# Shaping a nanobody against a molybdopterin synthase sulfur carrier subunit

A glutamate projects from a helix of the target, placing a negative charge beside a stretch of small and nonpolar residues. The target is the molybdopterin synthase sulfur carrier subunit from an unclassified Chloroflexota bacterium, and the binder is a nanobody. Nothing here comes from an experiment: all structures and effects on binding are computed.

Target sequence: MSSKVTVKLFASFREIIGNGNLEFPLPENGSLTAGELLAQLVQKYTALGGPARTCRIMINRQYASSNSPLSPGDEVAFIPPVGGGSD

Starting nanobody: QVQLVESGGGLVQAGGSLRLSCAVSGRTDRIYYMGWFRQAPGKEREFVATILVLLGDTLYADSVKGRFTISRDTAKNMVFLQMNSLKIEDTALYYCAVLVNLRYPPKTSVSGYDYWGQGTQVTVSS

The two are predicted to dock like this:
């Protein structure tokens, strides 16, 4: 089996994707950052574009940046801002 | 299909500044990175700077860190290179490029980029 990370999805991410979790494969011959994973999700689910630009990124329950590299078995969370505004 | 048009090149004295612009059109919704590369006479095309379009993360070649700043305007699909403290060795043809396929990941390599502009000449004089 190829290496992978678990992606935890909350609020608008969960609503748009339709799941609270997904598995995301890691490349065999390179590295993937949290920001690159997020960019790939936005390309697959274009409605994520707005939430993605303002979300917090966590890796293994610790604050991370979009530049943070991902390791096999990591738990990655994308947490959009709560309350979202008027609607 | 992505089209790139660079502008802003020219002749400048050492220590001076230039700002390069790149207008990107076509299928811009699939771009991961927008980058700048350069090629001096008789040398290989080399990485200068790149930006992750979605989030704005930047990477720079060691030779330009602290002197060059890449930025983008996502609403206008433009990428910029602010070049300060220019040196004679910065003389080159500067290319804008976009990466639409993350192939794990030569974001700092010529082979990682899918579409290229024609280039704009920067000449730094003593």
């Amino acid at each position: 089996m190829s290496s992978k990370v678990t992606v935890k999805l909350f609020a608008s991410f969960r609503e748009i994707i339709g799941n609270g979790n997904l598995e995301f494969p890691l490349p065999e011959n390179g590295s993937l950052t949290a920001g690159e994973l997020l960019a790939q999700l936005v390309q697959k689910y274009t409605a994520l574009g707005g939430p993605a630009r303002t979300c917090r990124i966590m890796i293994n329950r610790q604050y991370a940046s979009s530049n943070s590299p991902l390791s096999p078995g990591d738990e990655v969370a994308f947490i959009p801002p709560v309350g979202g505004g008027s609607d | 299909q992505v089209q790139l048009v660079e502008s802003g090149g020219g002749l400048v004295q050492a220590g001076g500044s230039l700002r390069l612009s790149c207008a990107v059109s076509g299928r811009t919704d699939r771009i991961y990175y927008m980058g700048w590369f350069r090629q001096a006479p008789g040398k290989e095309r080399e990485f200068v700077a790149t930006i992750l379009v979605l989030l704005g993360d930047t990477l720079y070649a060691d030779s330009v860190k602290g002197r060059f700043t890449i930025s983008r305007d996502t609403a206008k699909n433009m990428v910029f290179l602010q070049m300060n403290s220019l040196k004679i060795e910065d003389t080159a043809l500067y290319y804008c490029a976009v990466l639409v396929n993350l192939r794990y990941p030569p974001k700092t390599s010529v082979s990682g980029y899918d579409y290229w502009g024609q280039g704009t000449q920067v000449t730094v004089s003593s």

Residues are numbered sequentially along each chain, without an antibody numbering scheme. The glutamate is the target's Glu36, and all three nanobody binding loops (CDR1, CDR2 and CDR3) meet its helix. Each mutant is made from the best design so far, called the incumbent, and compared with it. Replacements are always in the binder.

## The aromatic residues and their surroundings

Q: Binder Tyr32 lies against target Ala39, Gln40 and Gln43, hydrogen bonding to Gln43, while binder Asp57 hydrogen bonds to target Ser66 and touches Asn67. What follows from Tyr32 to Thr with Asp57 to Asn?

A: Predicted binding is weaker. Thr32 keeps the hydrogen bond but loses the ring's packing. Asn57 adds a hydrogen bond to target Asn67, and binder Lys107 settles against Glu36. The lost packing may outweigh these gains, although the replacements are not tested apart.

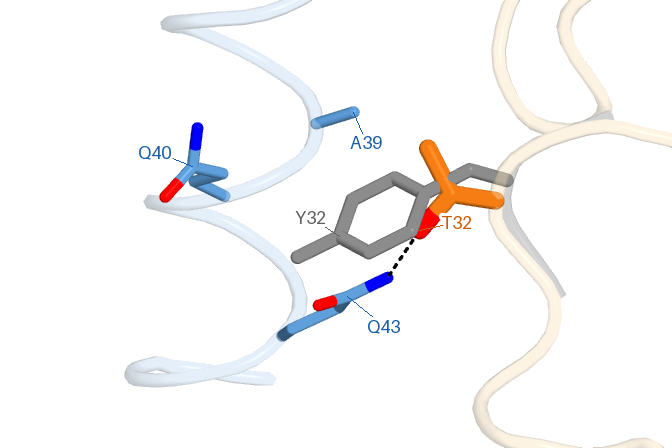
Tyr32 to Thr, with the old side chain gray, the new one orange, and target Ala39, Gln40 and Gln43 blue. Each close-up shows one of several predicted models, with close polar atoms joined by dashes; the text counts only contacts that most of the models share.

Q: Binder Tyr33 rests against target Glu36 and hydrogen bonds to it, and binder Tyr104 contacts target Pro27 and Leu32. How does Tyr33 to Ile with Tyr104 to Phe fare?

A: This mutant is predicted to bind far worse, and it cannot be placed reliably on the target. Isoleucine's inability to hydrogen bond to Glu36 is a plausible cause, but either replacement could contribute.

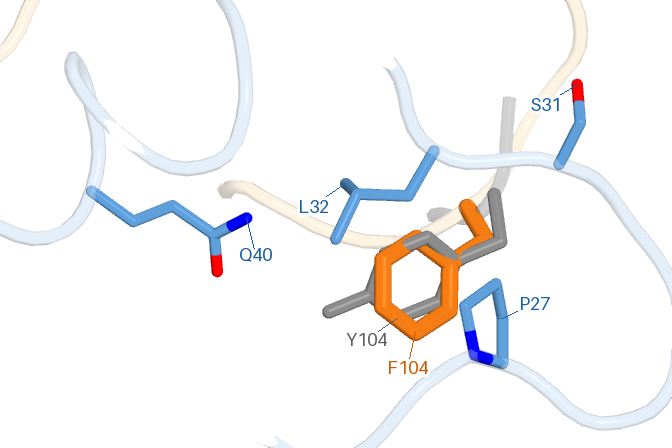
Tyr104 to Phe, overlaid on the earlier design's pose, near target Pro27, Ser31, Leu32 and Gln40.

Q: Binder Tyr32 covers target Ala39, Gln40 and Gln43, whereas binder Pro105 only grazes target Gly30 and Ser31. What about Tyr32 to Trp with Pro105 to Ser?

A: The pair is predicted to diminish binding greatly, and no dependable complex emerges. Tryptophan may be too bulky for this spot, or losing the rigid proline may loosen CDR3.

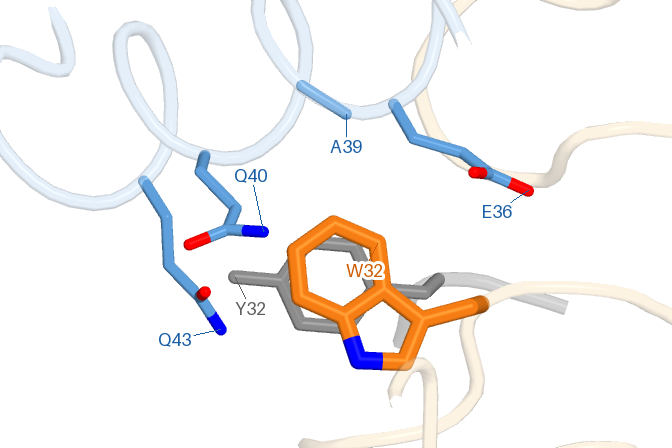
Tyr32 to Trp beside target Glu36, Ala39, Gln40 and Gln43.

## CDR2, the nonpolar patch and its polar rim

Q: Binder Leu54 nestles among target Leu38, Ala39, Val42 and Arg53. What does Leu54 to Arg do?

A: Predicted binding is much weaker. Arg54 packs only against Val42. Nearby, binder Leu55 gains contact with target Ala52, and binder Asp57 loses its contact with Asn67. A positive charge probably fits poorly in a greasy patch already bordered by an arginine.

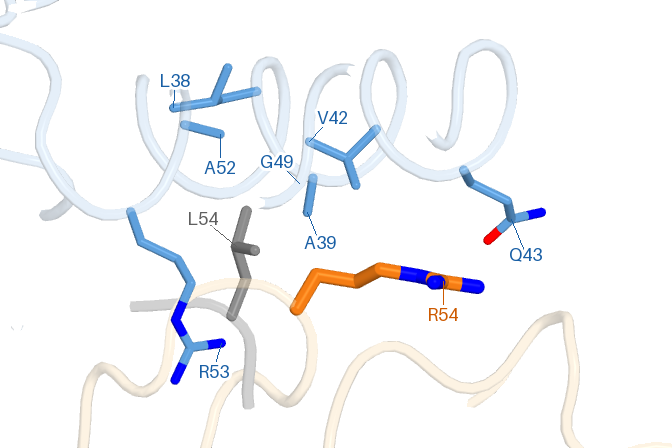
Leu54 to Arg among target Leu38, Ala39, Val42, Ala52 and Arg53.

Q: Binder Asp57 hydrogen bonds to target Ser66 and leans on Asn67. What is the effect of Asp57 to Leu?

A: It is predicted to be strongly deleterious. Leu57 still touches Asn67, but the bond to Ser66 is gone, and binder Leu54 loses contact with target Arg53. That hydrogen bond may help hold CDR2 in position.

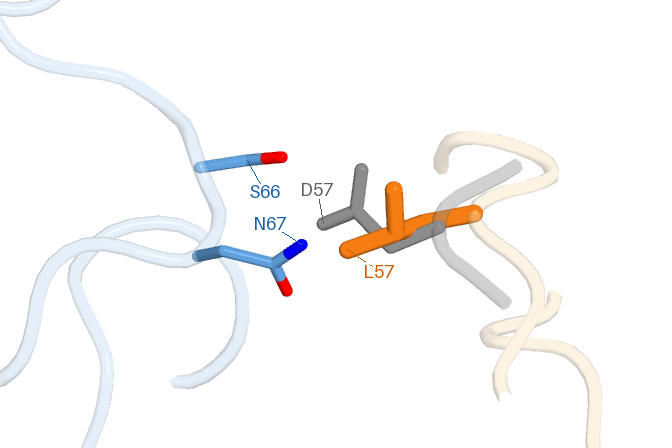
Asp57 to Leu next to target Ser66 and Asn67.

Q: Binder Leu52 sits over target Gly35, and binder Asp57 meets target Ser66 and Asn67. What happens with Leu52 to Ile and Asp57 to Tyr?

A: The mutant is predicted to bind much worse, with its position on the target unresolved. Removing the small polar aspartate could again be responsible, although isoleucine's different branching may also disturb the fit over Gly35.

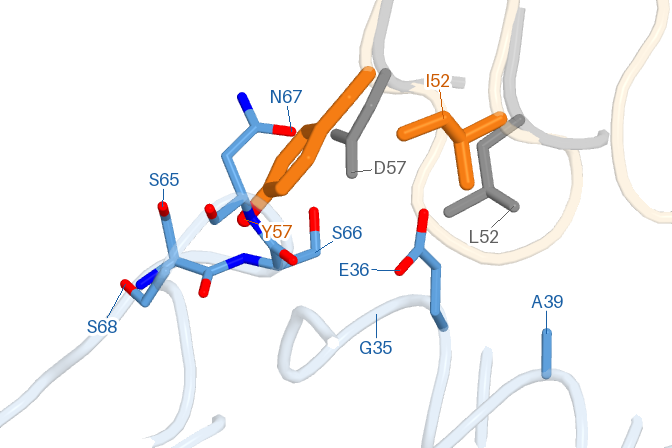
Asp57 to Tyr and Leu52 to Ile, overlaid on the earlier design's pose, with target Gly35, Glu36, Ser66 and Asn67.

Q: Binder Leu55 presses against target Gly35 and Leu38. How does Leu55 to Gly compare?

A: Predicted binding is far weaker, and the modelled arrangement is too uncertain to interpret. Glycine removes the nonpolar side chain and frees the backbone, so both packing and loop shape may suffer.

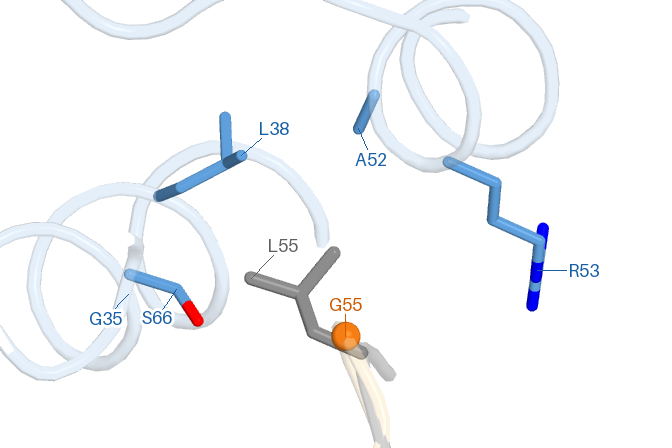
Leu55 to Gly, overlaid on the earlier design's pose, with target Gly35, Leu38, Ala52, Arg53 and Ser66.

## Along the helix from Glu36 to Gln43

Q: The incumbent is still the starting design, whose Tyr32 spans target Ala39, Gln40 and Gln43 and hydrogen bonds to Gln43. What comes of Tyr32 to Asn?

A: The replacement is predicted to diminish binding. Like threonine earlier, asparagine keeps the hydrogen bond and gives up the packing. This suggests that the bond alone cannot substitute for covering the helix surface.

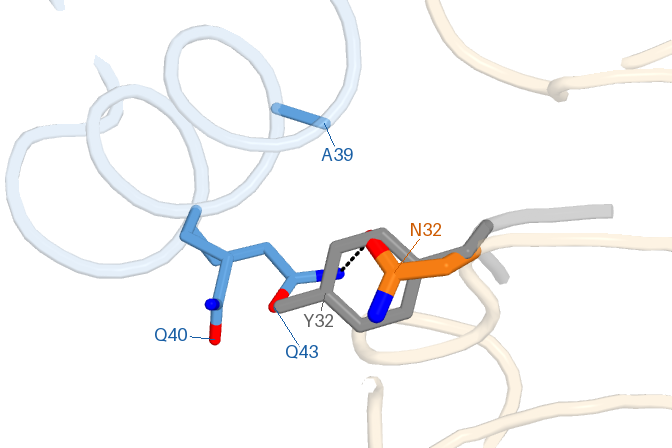
Tyr32 to Asn facing target Ala39, Gln40 and Gln43.

Q: Binder Arg30 makes a backbone hydrogen bond to target Gln43, and binder Val100 has no persistent target contact. What about Arg30 to Ile with Val100 to Thr?

A: Together they are predicted to boost binding, and this mutant becomes the incumbent. Ile30 only brushes Gln43, Thr100 makes no consistent contact, and binder Tyr104 now reaches target Asn29. These contacts do not readily explain the gain, and neither replacement can be credited alone.

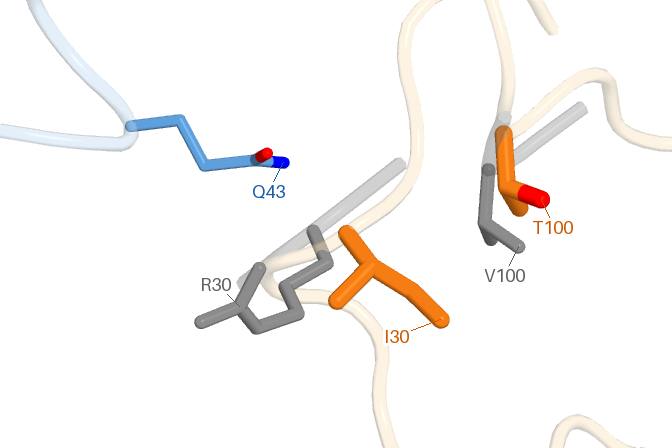
Arg30 to Ile and Val100 to Thr, shown with target Gln43.

Q: The new incumbent retains Tyr32, with its packing against target Ala39, Gln40 and Gln43 and its hydrogen bond to Gln43. How does Tyr32 to Leu fare?

A: Predicted binding is stronger, so the leucine is carried forward. It keeps the packing without the hydrogen bond, and binder Thr100 gains a backbone hydrogen bond to Gln43. Set beside threonine and asparagine, leucine suggests that a good nonpolar fit matters more here than a polar group.

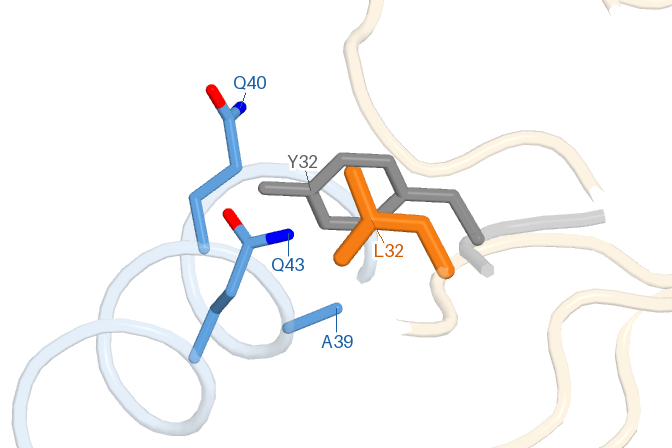
Tyr32 to Leu against target Ala39, Gln40 and Gln43.

Q: Target Glu36 receives a hydrogen bond and packing from binder Tyr33, plus a salt bridge from binder Lys107. What follows from Tyr33 to Arg with Lys107 to Glu?

A: The combination is predicted to be highly deleterious and yields no trustworthy complex. Glu107 would put a negative charge near Glu36, and Arg33 apparently cannot compensate. Losing the tyrosine may carry its own cost.

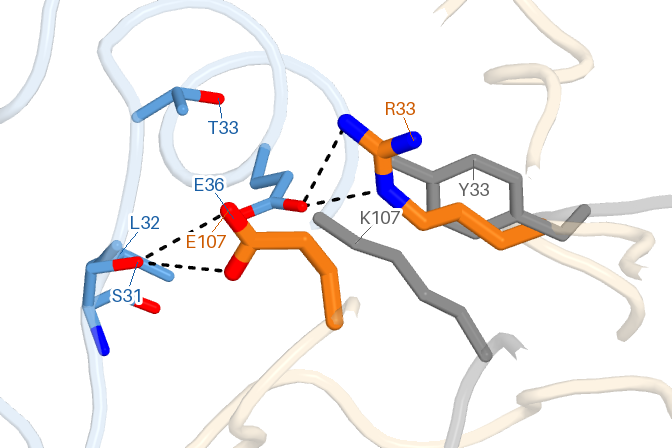
Tyr33 to Arg and Lys107 to Glu around target Ser31, Leu32, Thr33 and Glu36.

Q: Binder Leu32 now lies across target Ala39, Gln40 and Gln43. What does Leu32 to Arg do?

A: This mutant is predicted to bind far worse, and its placement is uncertain. Although arginine can hydrogen bond to glutamines, partly burying its long, charged side chain over Ala39 is probably costly.

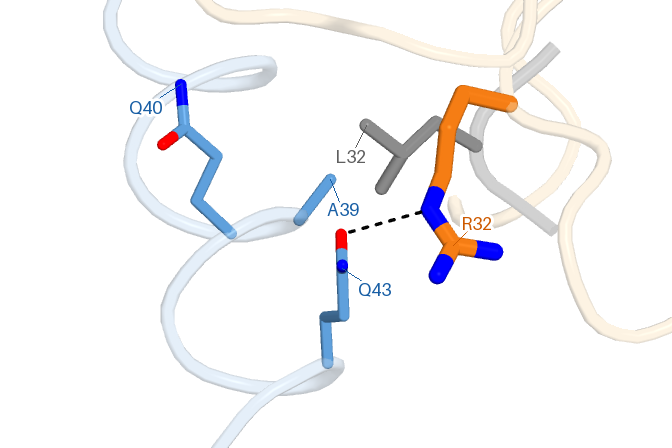
Binder Leu32 to Arg near target Ala39, Gln40 and Gln43.

## CDR3 and the target surface beneath it

Q: In the incumbent, Tyr104 rests on target Asn29 and Gly30. What is the effect of Tyr104 to Ile?

A: It is predicted to be about neutral, and the incumbent stays. Ile104 makes only a glancing contact with Asn29, which suggests that the ring's packing at this edge contributes little overall.

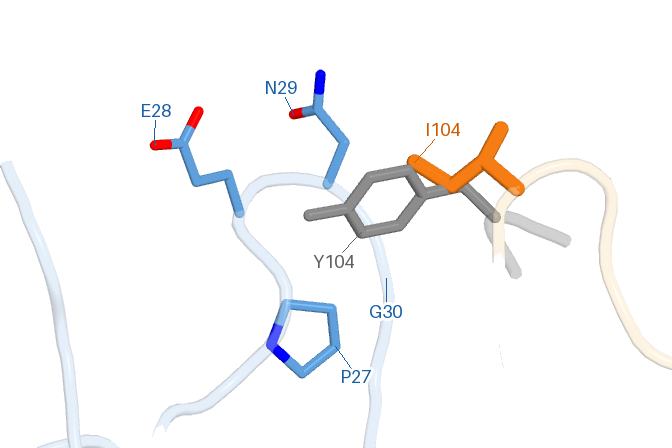
Tyr104 to Ile beside target Pro27, Glu28, Asn29 and Gly30.

Q: Binder Tyr104 touches target Asn29 and Gly30, while binder Asp114 has no regular partner on the target. What happens with Tyr104 to Gly and Asp114 to Ser?

A: The pair is predicted to be beneficial, and both replacements enter the incumbent. Neither new residue holds a lasting contact with the target, so the contacts leave the gain unexplained. Altered loop flexibility or the loss of a negative charge might contribute.

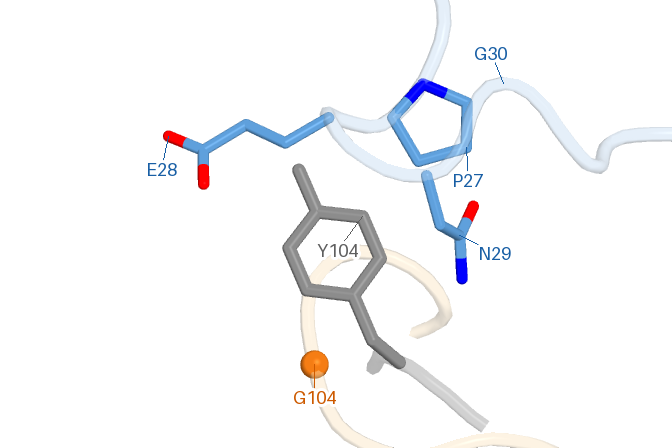
Tyr104 to Gly near target Pro27, Glu28, Asn29 and Gly30.

Q: Binder Leu32 covers target Ala39, Gln40 and Gln43, and binder Leu102 lies against target Glu36 and Gln40. How does Leu32 to Asp with Leu102 to Ser compare?

A: Predicted binding is much weaker, with no reliable arrangement of the two proteins. Both replacements trade leucine for a smaller polar side chain, probably stripping nonpolar cover from the helix. Their separate shares are unknown.

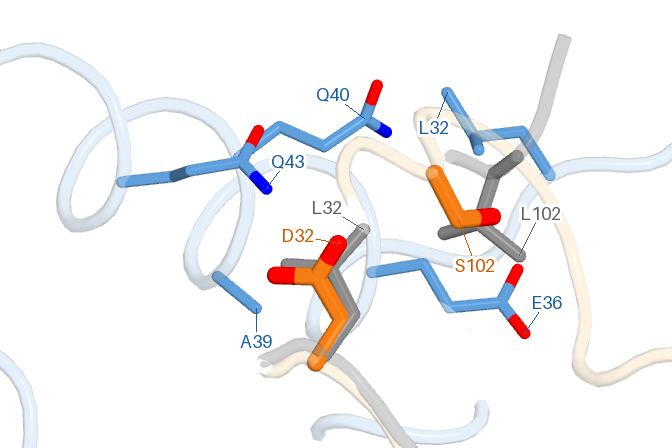
Binder Leu32 to Asp and Leu102 to Ser, overlaid on the earlier design's pose, with target Glu36, Ala39, Gln40 and Gln43.

## The leucines facing the helix

Q: In the incumbent, Leu55 contacts target Gly35. What comes of Leu55 to Val?

A: Predicted binding is essentially unchanged, and leucine is retained. Val55 touches target Ser66 instead, binder Leu54 gains contact with Ala52, and binder Asp57 hydrogen bonds to the backbone of Asn67. Given the glycine result, this position seems to need a side chain while allowing some latitude in size.

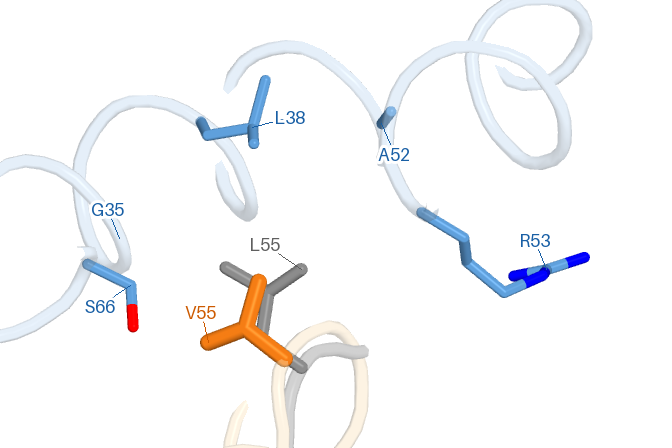
Leu55 to Val among target Gly35, Leu38, Ala52, Arg53 and Ser66.

Q: Binder Leu32 meets target Ala39, Gln40 and Gln43. What does the same shortening, Leu32 to Val, do here?

A: The mutant is predicted to bind worse. Val32 only skims Ala39 and Gln43 and no longer reaches Gln40. Nonpolar character appears insufficient without the length to span this surface.

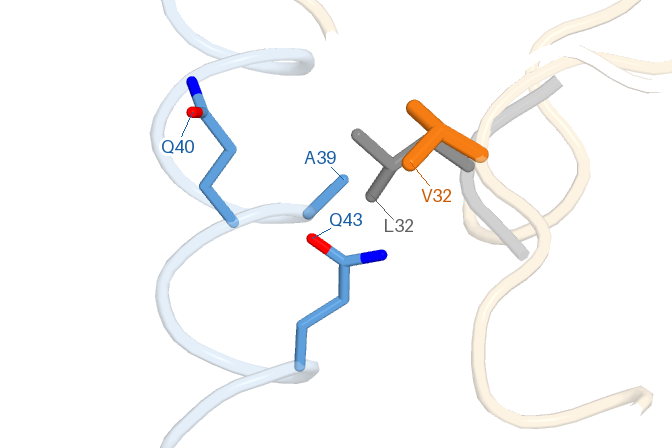
Binder Leu32 to Val opposite target Ala39, Gln40 and Gln43.

Q: Binder Leu54 still sits among target Leu38, Ala39, Val42 and Arg53. How does Leu54 to Met fare?

A: It is predicted to diminish binding sharply. Met54 keeps Leu38, Ala39 and Val42 but exchanges Arg53 for Ala52. Farther off, binder Thr100 loses its backbone hydrogen bond to Gln43, and binder Leu102 loses contact with Gln40. The longer, unbranched side chain may shift how the whole nanobody sits.

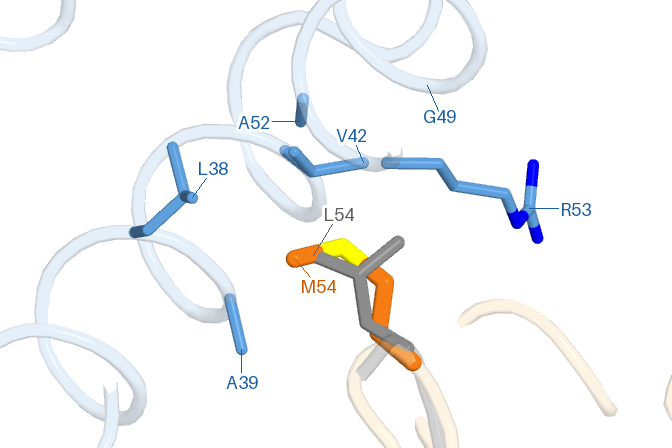
Leu54 to Met among target Leu38, Ala39, Val42, Gly49, Ala52 and Arg53.

## The whole interface

The best design overall carries Arg30 to Ile, Tyr32 to Leu, Val100 to Thr, Tyr104 to Gly and Asp114 to Ser. It is predicted to bind far better than the starting nanobody, and its interface is modelled with confidence.

Final nanobody: QVQLVESGGGLVQAGGSLRLSCAVSGRTDIILYMGWFRQAPGKEREFVATILVLLGDTLYADSVKGRFTISRDTAKNMVFLQMNSLKIEDTALYYCAVLTNLRGPPKTSVSGYSYWGQGTQVTVSS

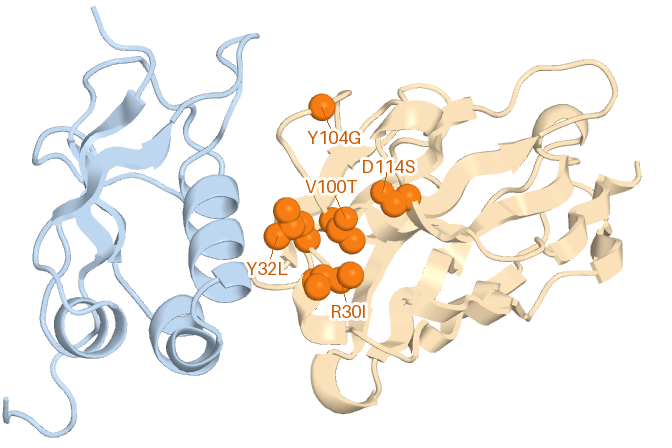
The final complex, with the target pale blue, the binder pale orange and the side chains that differ from the start as orange spheres.

The predictions favor a binder that covers the target helix with well-fitted nonpolar side chains. Leucine is the best residue tried at binder position 32, over Ala39, Gln40 and Gln43, and at position 54, among Leu38, Ala39, Val42 and Arg53. Binder Leu52 and Leu55 cover Gly35, with valine tolerated at 55, and binder Leu102 lies against Glu36 and Gln40.

Around this packing, the favored design keeps matched polar partners: binder Tyr33 and Lys107 for target Glu36, and binder Asp57 for target Ser66. Binder Ile30 and Thr100 both make backbone hydrogen bonds to Gln43 in the final complex. Positions 30, 33, 52, 100, 102 and 107 change only in paired replacements, so their individual needs are less certain. Position 104 appears not to need a large side chain.

The predictions disfavor short or charged side chains at binder position 32, arginine or even methionine at 54, glycine at 55 and bulky hydrophobic residues at 57. They also argue against replacing the tyrosine and lysine that together hold the target's Glu36.